Q: How does this nanobody sit on its target, a predicted transcriptional regulator from Eubacteriales?

Target: MKDTHLTKSEEDLMEIFWQHETPLTSVEILEITKEHSWNGNYLHVMLRSLQKKGMIKVCGMLQYGNQYARQFEPAVTKAEYGVNLLLSKGLIDSISQVTVALAKSSENVDKKELISQLQEIIEKLKTE

Starting nanobody: DVQLVESGGGLVQAGGSLRLSCAASGFALRDYDVYWGRQAPGKGREWVSGIMSIGGQIAYASSVKGRFTISRDNAKNTLYLQMNNLKPEDTALYYCAKALDERATHAYWGQGTQVTVSS

Predicted structure:
């Protein structure tokens, strides 16, 4: 994800993907974003750009009459994107720095909950 | 002219394997999203698996994941579907297709090759 910088519109589109629990076609995205200024041509340009940047992936096809539309889903989580963005700007150069900074910056941090979340992260890393 | 010709279908016992081929002409497979679909008797068409032109991403329908493997040979311009651990519900006419554009799939479809899985 070294080259993952997004335009404002691309970030807005990724937010739609991250908020939605199921894969989306361009038809469904246009319906969700009816009140945005995005037209179908612009949306397809963004989808292609996000695919090339590794932010989304095709996971299937949905039939609309005699045509099919690609179903897209996020290839990276919102948290992964945020960390990559911070690292790419040179603000933080490791995941442990991010974790410590978050723990220090919040007076609302429940240390027992944080420890539990860190243990879960460690377990996920062991299984990847 | 765009043509897609499927082959390799047949009658096979449950648990068996088949390898389908799709010979493409009139275009280069690597330049387009390409996929396998199937249509069982009395049912609509179902997307099975595809290879995306961008990044070469491969995807499978949940019903075939772990049993089917899609691949392509760009030098021979041929798309393949290796089908293992076949089940009676895999019985269908299998066809390959080429997607045309980013907005919607305006696919060219082959004639298809019949796969029949006996119990």
């Amino acid at each position: 994800m070294k080259d993952t910088h997004l335009t404002k519109s691309e970030e807005d589109l990724m937010e739609i993907f991250w908020q939605h629990e199921t894969p989306l076609t361009s038809v469904e995205i246009l319906e969700i974003t009816k009140e945005h200024s995005w037209n179908g041509n612009y949306l397809h340009v963004m989808l292609r750009s996000l695919q090339k940047k590794g932010m989304i992936k095709v996971c299937g096809m949905l039939q609309y009459g005699n045509q099919y539309a690609r179903q897209f889903e996020p290839a990276v989580t919102k948290a992964e994107y945020g960390v990559n963005l911070l690292l790419s700007k040179g603000l933080i150069d490791s995941i442990s720095q991010v974790t410590v900074a978050l723990a220090k910056s919040s007076e609302n941090v429940d240390k027992k909950e944080l420890i539990s979340q860190l243990q879960e992260i460690i377990e996920k890393l062991k299984t990847e | 002219d765009v043509q897609l010709v499927e082959s390799g279908g047949g009658l096979v016992q449950a648990g068996g394997s088949l390898r389908l081929s799709c010979a493409a002409s009139g275009f280069a497979l690597r330049d387009y999203d390409v996929y396998w679909g199937r249509q069982a008797p009395g049912k609509g068409r179902e997307w099975v698996s595809g290879i995306m032109s961008i990044g070469g991403q491969i995807a499978y329908a949940s019903s075939v994941k772990g049993r089917f493997t899609i691949s392509r040979d760009n030098a021979k311009n041929t798309l393949y579907l290796q089908m293992n651990n076949l089940k009676p519900e895999d019985t269908a006419l299998y066809y390959c297709a080429k997607a045309l554009d980013e907005r919607a799939t305006h696919a060219y479809w082959g004639q298809g090759t019949q796969v029949t899985v006996s119990s």

A: Every structure and binding effect here is computed, not measured. Numbering is sequential along each chain, without an antibody scheme.

In the binder's CDR2, Met52 and Gln57 meet the target strand around Val58, while Ile54 rests against helical Arg48, Gln51 and Lys52. CDR1's Asp33 forms a salt bridge with target Arg70, and CDR3 reaches target Asn41, His44, Arg48, Gln67 and Arg70. Binder Tyr35 and framework Trp47 cover target Met61, and framework Arg45 and Trp109 touch target Tyr68.

Q: What does Gln57Arg in CDR2 do?

A: Predicted affinity falls sharply. Glutamine lies against target Lys57 and hydrogen-bonds to the Val58 backbone, whereas the mutant cannot be placed reliably. Losing that bond and bringing a positive charge near lysine are plausible costs.

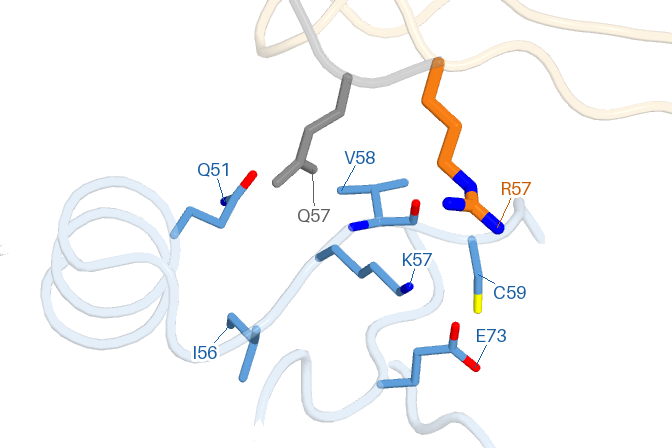
Gln57Arg near target Lys57 and Val58, with the old side chain gray, the new one orange and target residues blue. These views use one predicted model apiece and draw its polar contacts as dashes; the text goes by what most predictions agree on, which may be fewer bonds.

Q: And Ile54Leu/Ala59Gly, both in CDR2?

A: The modelled interaction gets weaker. Ile54 contacts target Arg48, Gln51 and Lys52, and Ala59 grazes target Val58 and Cys59. The mutant's placement is uncertain, so altered branching and glycine's flexibility both remain possible causes.

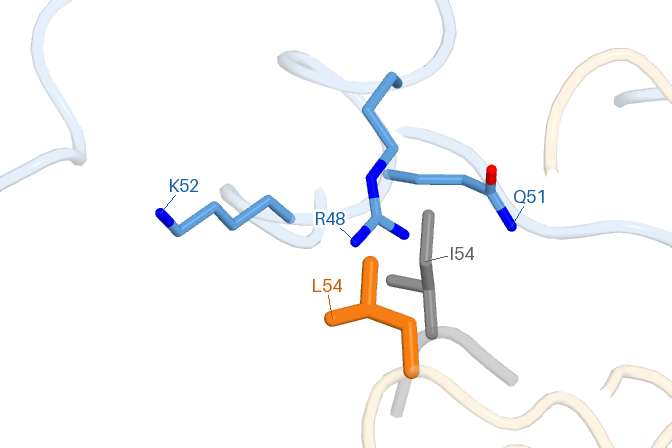
Ile54Leu beside target Arg48, Gln51 and Lys52.

Q: What about Tyr35Ser/Gln57Trp, across CDR1 and CDR2?

A: It underperforms in silico. No dependable pose emerges, but serine lacks the ring that covers target Met61, and tryptophan lacks the amide that bonds to target Val58. Either loss could matter.

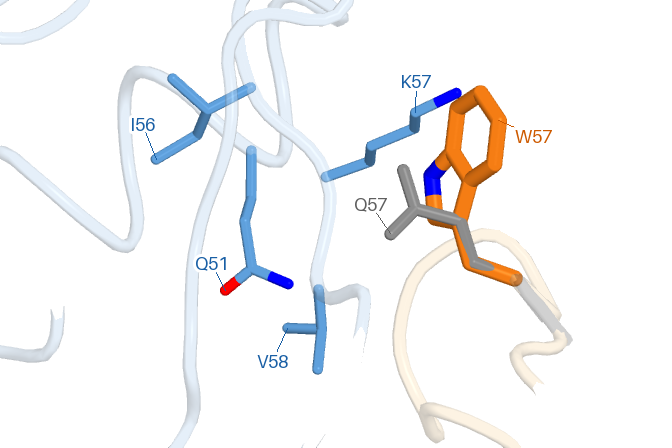
Gln57Trp laid onto the earlier design's pose, near target Lys57 and Val58.

Q: How does Met52Leu/Ala104Leu fare?

A: Predicted affinity decreases. Met52 rests on target Val58, while CDR3's Ala104 only brushes target Gln67 and Tyr68. Branched leucine might fit either spot poorly, though the new contacts are too uncertain to tell.

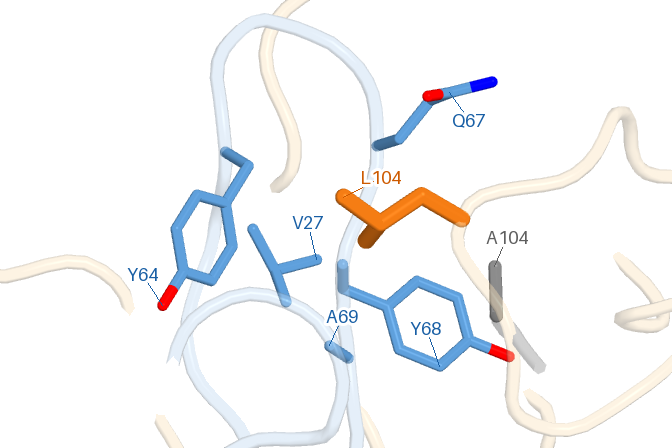
Ala104Leu near target Val27, Gln67 and Tyr68.

Q: And Met52Gln/Thr105Gln?

A: The pair is computed to be unfavorable, leaving the starting design as the incumbent. Polar glutamine may suit target Val58 less than methionine does, but CDR3's Thr105, which skims target Gln67 through Ala69, changes too. The mutant has no trustworthy pose to interpret.

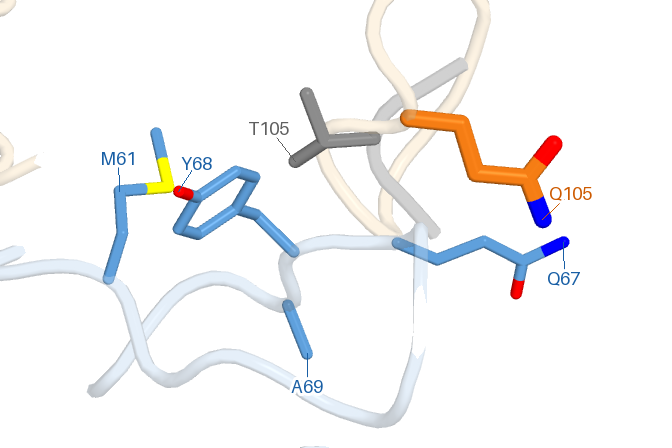
Thr105Gln beside target Gln67, Tyr68 and Ala69.

Q: What happens with Ala107Ile in CDR3?

A: Predicted affinity rises, and this mutant becomes the incumbent. Alanine makes no lasting contact, whereas isoleucine reaches target Met61 and Tyr68, probably burying more of their nonpolar surface. Elsewhere, binder Ala104 gains packing against target Arg70 as Asp33 loses it.

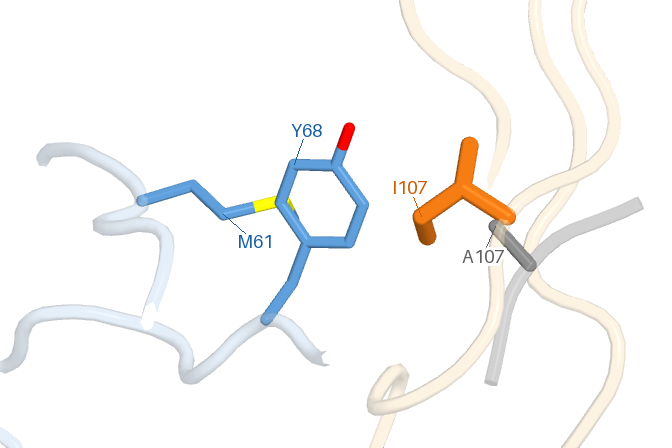
Ala107Ile with target Met61 and Tyr68.

Q: On that background, what does Met52Phe/His106Lys do?

A: It outperforms the incumbent in silico, so both swaps carry forward. Phenylalanine keeps the contact with target Val58 and adds Met61 and Arg70. In CDR3, lysine gives up histidine's contact with target Gln67 and finds no regular partner, while binder Trp47 loses target Cys59. The ring's broader reach may help, but neither swap is isolated.

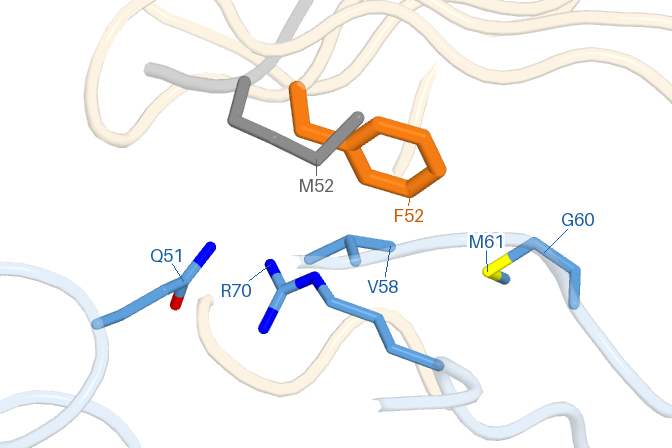
Met52Phe among target Val58, Met61 and Arg70.

Q: What about Phe52Met/Gly55Asn in CDR2?

A: Predicted affinity increases, making this the incumbent, with Lys106 and Ile107 retained. Where glycine has no stable partner, Asn55 hydrogen-bonds to the backbone of target Gln51. The restored Met52 touches only target Val58.

Binder Trp47, Gln57 and Ile107 gain packing against target Cys59, Val58 and Met61, respectively. Meanwhile, Gln57 loses a hydrogen bond to target Gln51, and Ala59 eases off target Cys59. Asparagine's bond may outweigh the lost ring contacts, although the swaps' contributions cannot be separated.

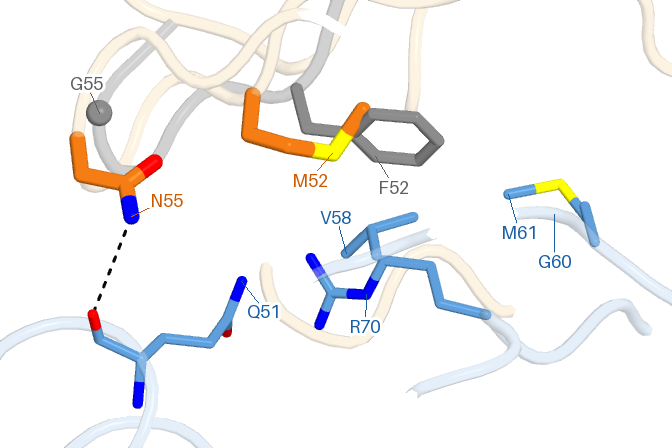
Phe52Met/Gly55Asn near target Gln51, Val58, Met61 and Arg70.

Q: How does Gln57Met/Ile107His compare?

A: The modelled interaction gets much weaker. Methionine cannot reproduce glutamine's bond to the target Val58 backbone, and histidine is a more polar partner than isoleucine for target Met61 and Tyr68. Both explanations are inferences, since the mutant's position is unresolved.

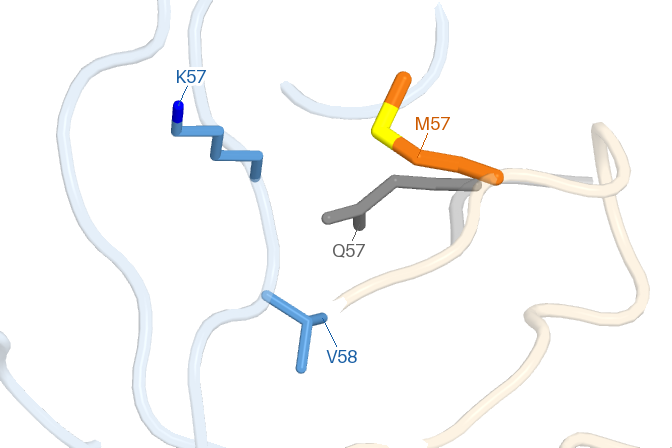
Gln57Met superposed on the earlier design's pose, beside target Lys57 and Val58.

Q: And Ile54Thr/Ile107Glu?

A: Predicted affinity falls steeply. Threonine keeps target Gln51 but loses Arg48 and Lys52, while glutamate keeps target Tyr68 but loses Met61. Binder Glu102's salt bridge to Arg48, Ala104's contact with Arg70 and Thr105's backbone bond to Tyr68 also disappear. Making two hydrophobic contact points polar seems to loosen the wider interface.

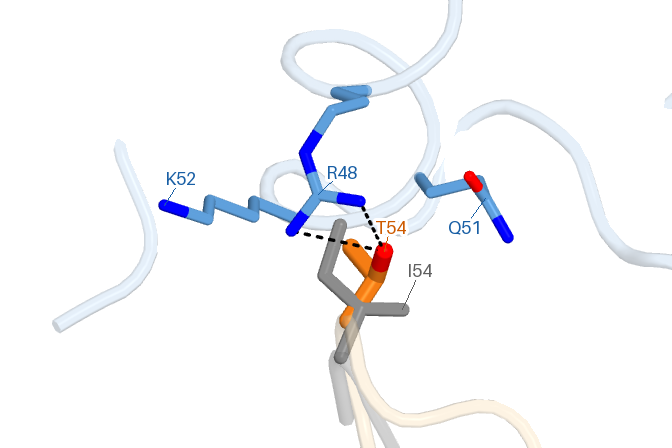
Ile54Thr with target Arg48, Gln51 and Lys52.

Q: What comes of Ala59Leu/Glu102Leu?

A: It is computed to be strongly unfavorable. CDR3's Glu102 forms a salt bridge with target Arg48 that leucine cannot make, and enlarging Ala59 might crowd target Val58 and Cys59. Without a reliable pose, the cause stays open.

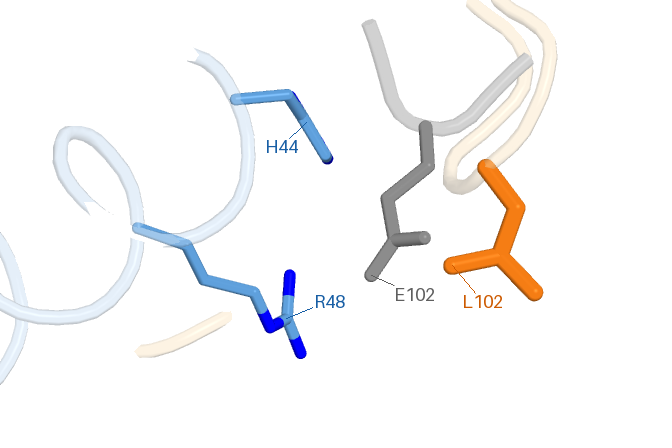
Glu102Leu overlaid on the earlier design's pose, near target His44 and Arg48.

Q: What about Ala104Trp/Thr105Ala in CDR3?

A: This mutant underperforms in silico. Position 104 trades target Arg70 for Val27 and Gln67. Position 105 keeps its backbone bond to target Tyr68 and shifts its packing from Gln67 to Tyr68. The new contacts apparently fail to offset losses elsewhere: binder Arg103's packing against Asn41, Ile107's against Met61, and Trp109's hydrogen bond to Tyr68.

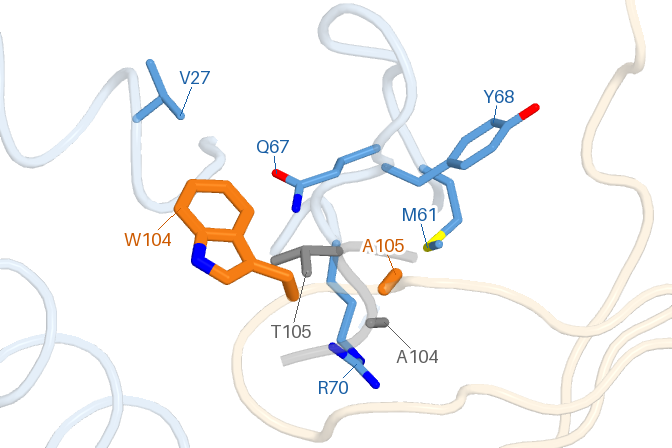
Ala104Trp/Thr105Ala among target Val27, Gln67, Tyr68 and Arg70.

Q: What does Ile54Asn do alone?

A: Predicted affinity decreases. Asparagine touches and hydrogen-bonds to target Gln51 but loses isoleucine's contacts with Arg48 and Lys52. Those charged residues have long hydrocarbon stems, and covering them may be worth more than the new bond.

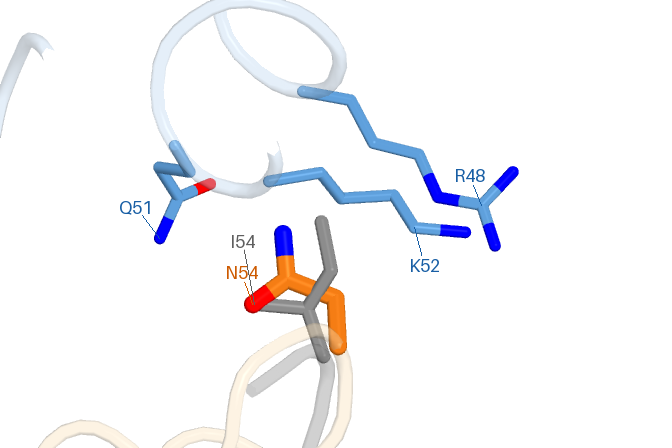
Ile54Asn near target Arg48, Gln51 and Lys52.

Q: And Arg103Phe/Ala104Asp in CDR3?

A: The modelled interaction becomes far weaker. Phe103 stays against target His44, with a backbone hydrogen bond, but loses arginine's bond and packing with Asn41. Asp104 scarcely reaches target Arg70 despite their opposite charges.

Binder Tyr35 and Thr105 gain hydrogen bonds, while Gln57 and Thr105 lose packing and Glu102 loses its backbone bond to target Arg70. Either swap could drive this rearrangement.

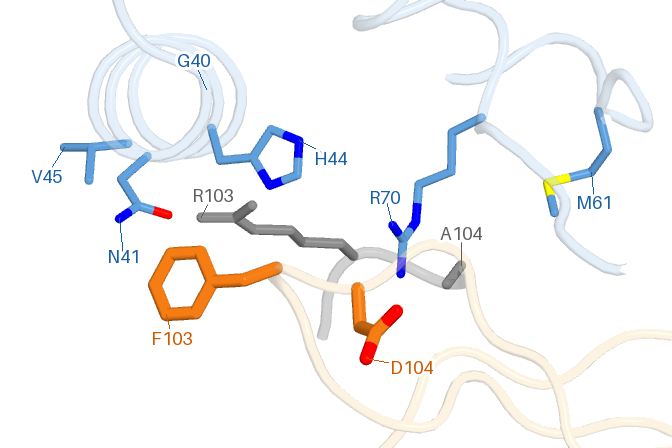
Room around Arg103Phe/Ala104Asp, showing target Asn41, His44 and Arg70.

Q: How does Ile54Arg fare?

A: It underperforms by a wide margin in silico. The arginine still touches target Arg48 but loses Gln51 and Lys52, and it brings two positive charges together. Repulsion probably compounds the lost packing.

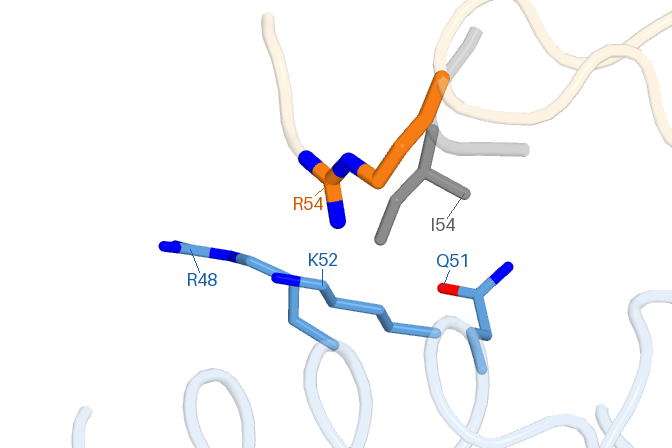
Ile54Arg beside target Arg48, Gln51 and Lys52.

Q: And Glu102Gln?

A: Predicted affinity is essentially unchanged, and the incumbent stays. A hydrogen bond to target Arg48 replaces the salt bridge and packing, while the backbone bond to target Arg70 persists. A neutral polar partner appears sufficient here.

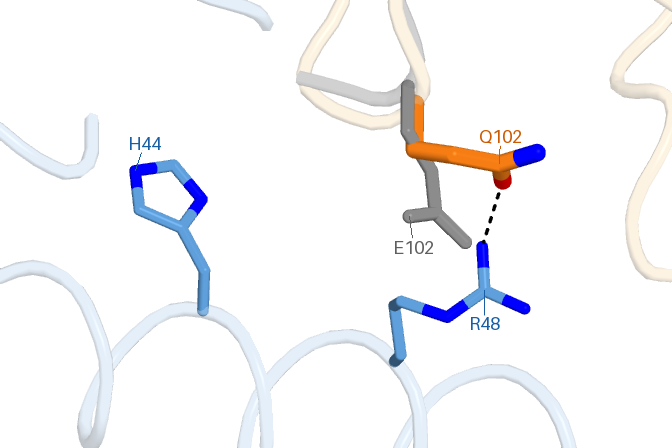
Glu102Gln with target His44 and Arg48.

Q: Which design ranks highest overall?

A: The one carrying Gly55Asn/His106Lys/Ile107 in place of Ala107, that is, Gly55Asn/His106Lys/Ala107Ile. It far outperforms the start in silico, and its interface is confidently predicted.

Its sequence: DVQLVESGGGLVQAGGSLRLSCAASGFALRDYDVYWGRQAPGKGREWVSGIMSINGQIAYASSVKGRFTISRDNAKNTLYLQMNNLKPEDTALYYCAKALDERATKIYWGQGTQVTVSS

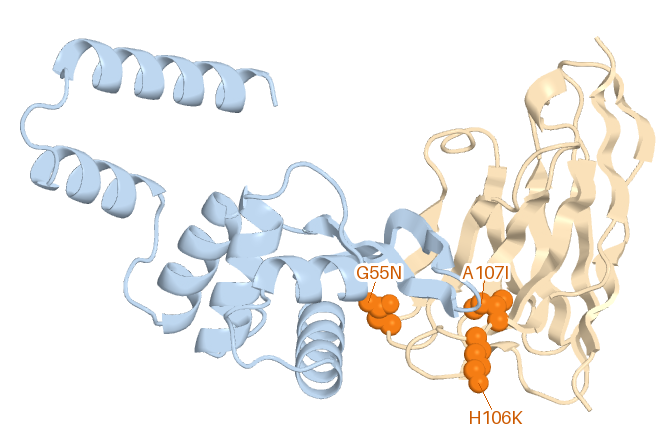
The final complex, with the target pale blue, the binder pale orange and the Gly55Asn/His106Lys/Ala107Ile side chains as orange spheres.

Q: So what does this target want from a binder?

A: The predictions favor hydrophobic packing in two places: binder Ile107 against target Met61 and Tyr68, and Ile54 against the helix bearing Arg48, Gln51 and Lys52. Binder Tyr35, Trp47, Met52 and Trp109 cover the target's strands, and Asp33 pairs with its Arg70.

They also favor well-placed polar groups, notably Gln57 bonding to the target backbone and either glutamate or glutamine at 102 facing target Arg48. Support for Asn55, Arg103 and small alanines at 59 and 104 comes only from paired swaps, and Lys106 has no isolated benefit.

The predictions argue against positive charge at binder positions 54 and 57, polar replacements for Ile54 and, less certainly, polar side chains at 107 or bulk at 104.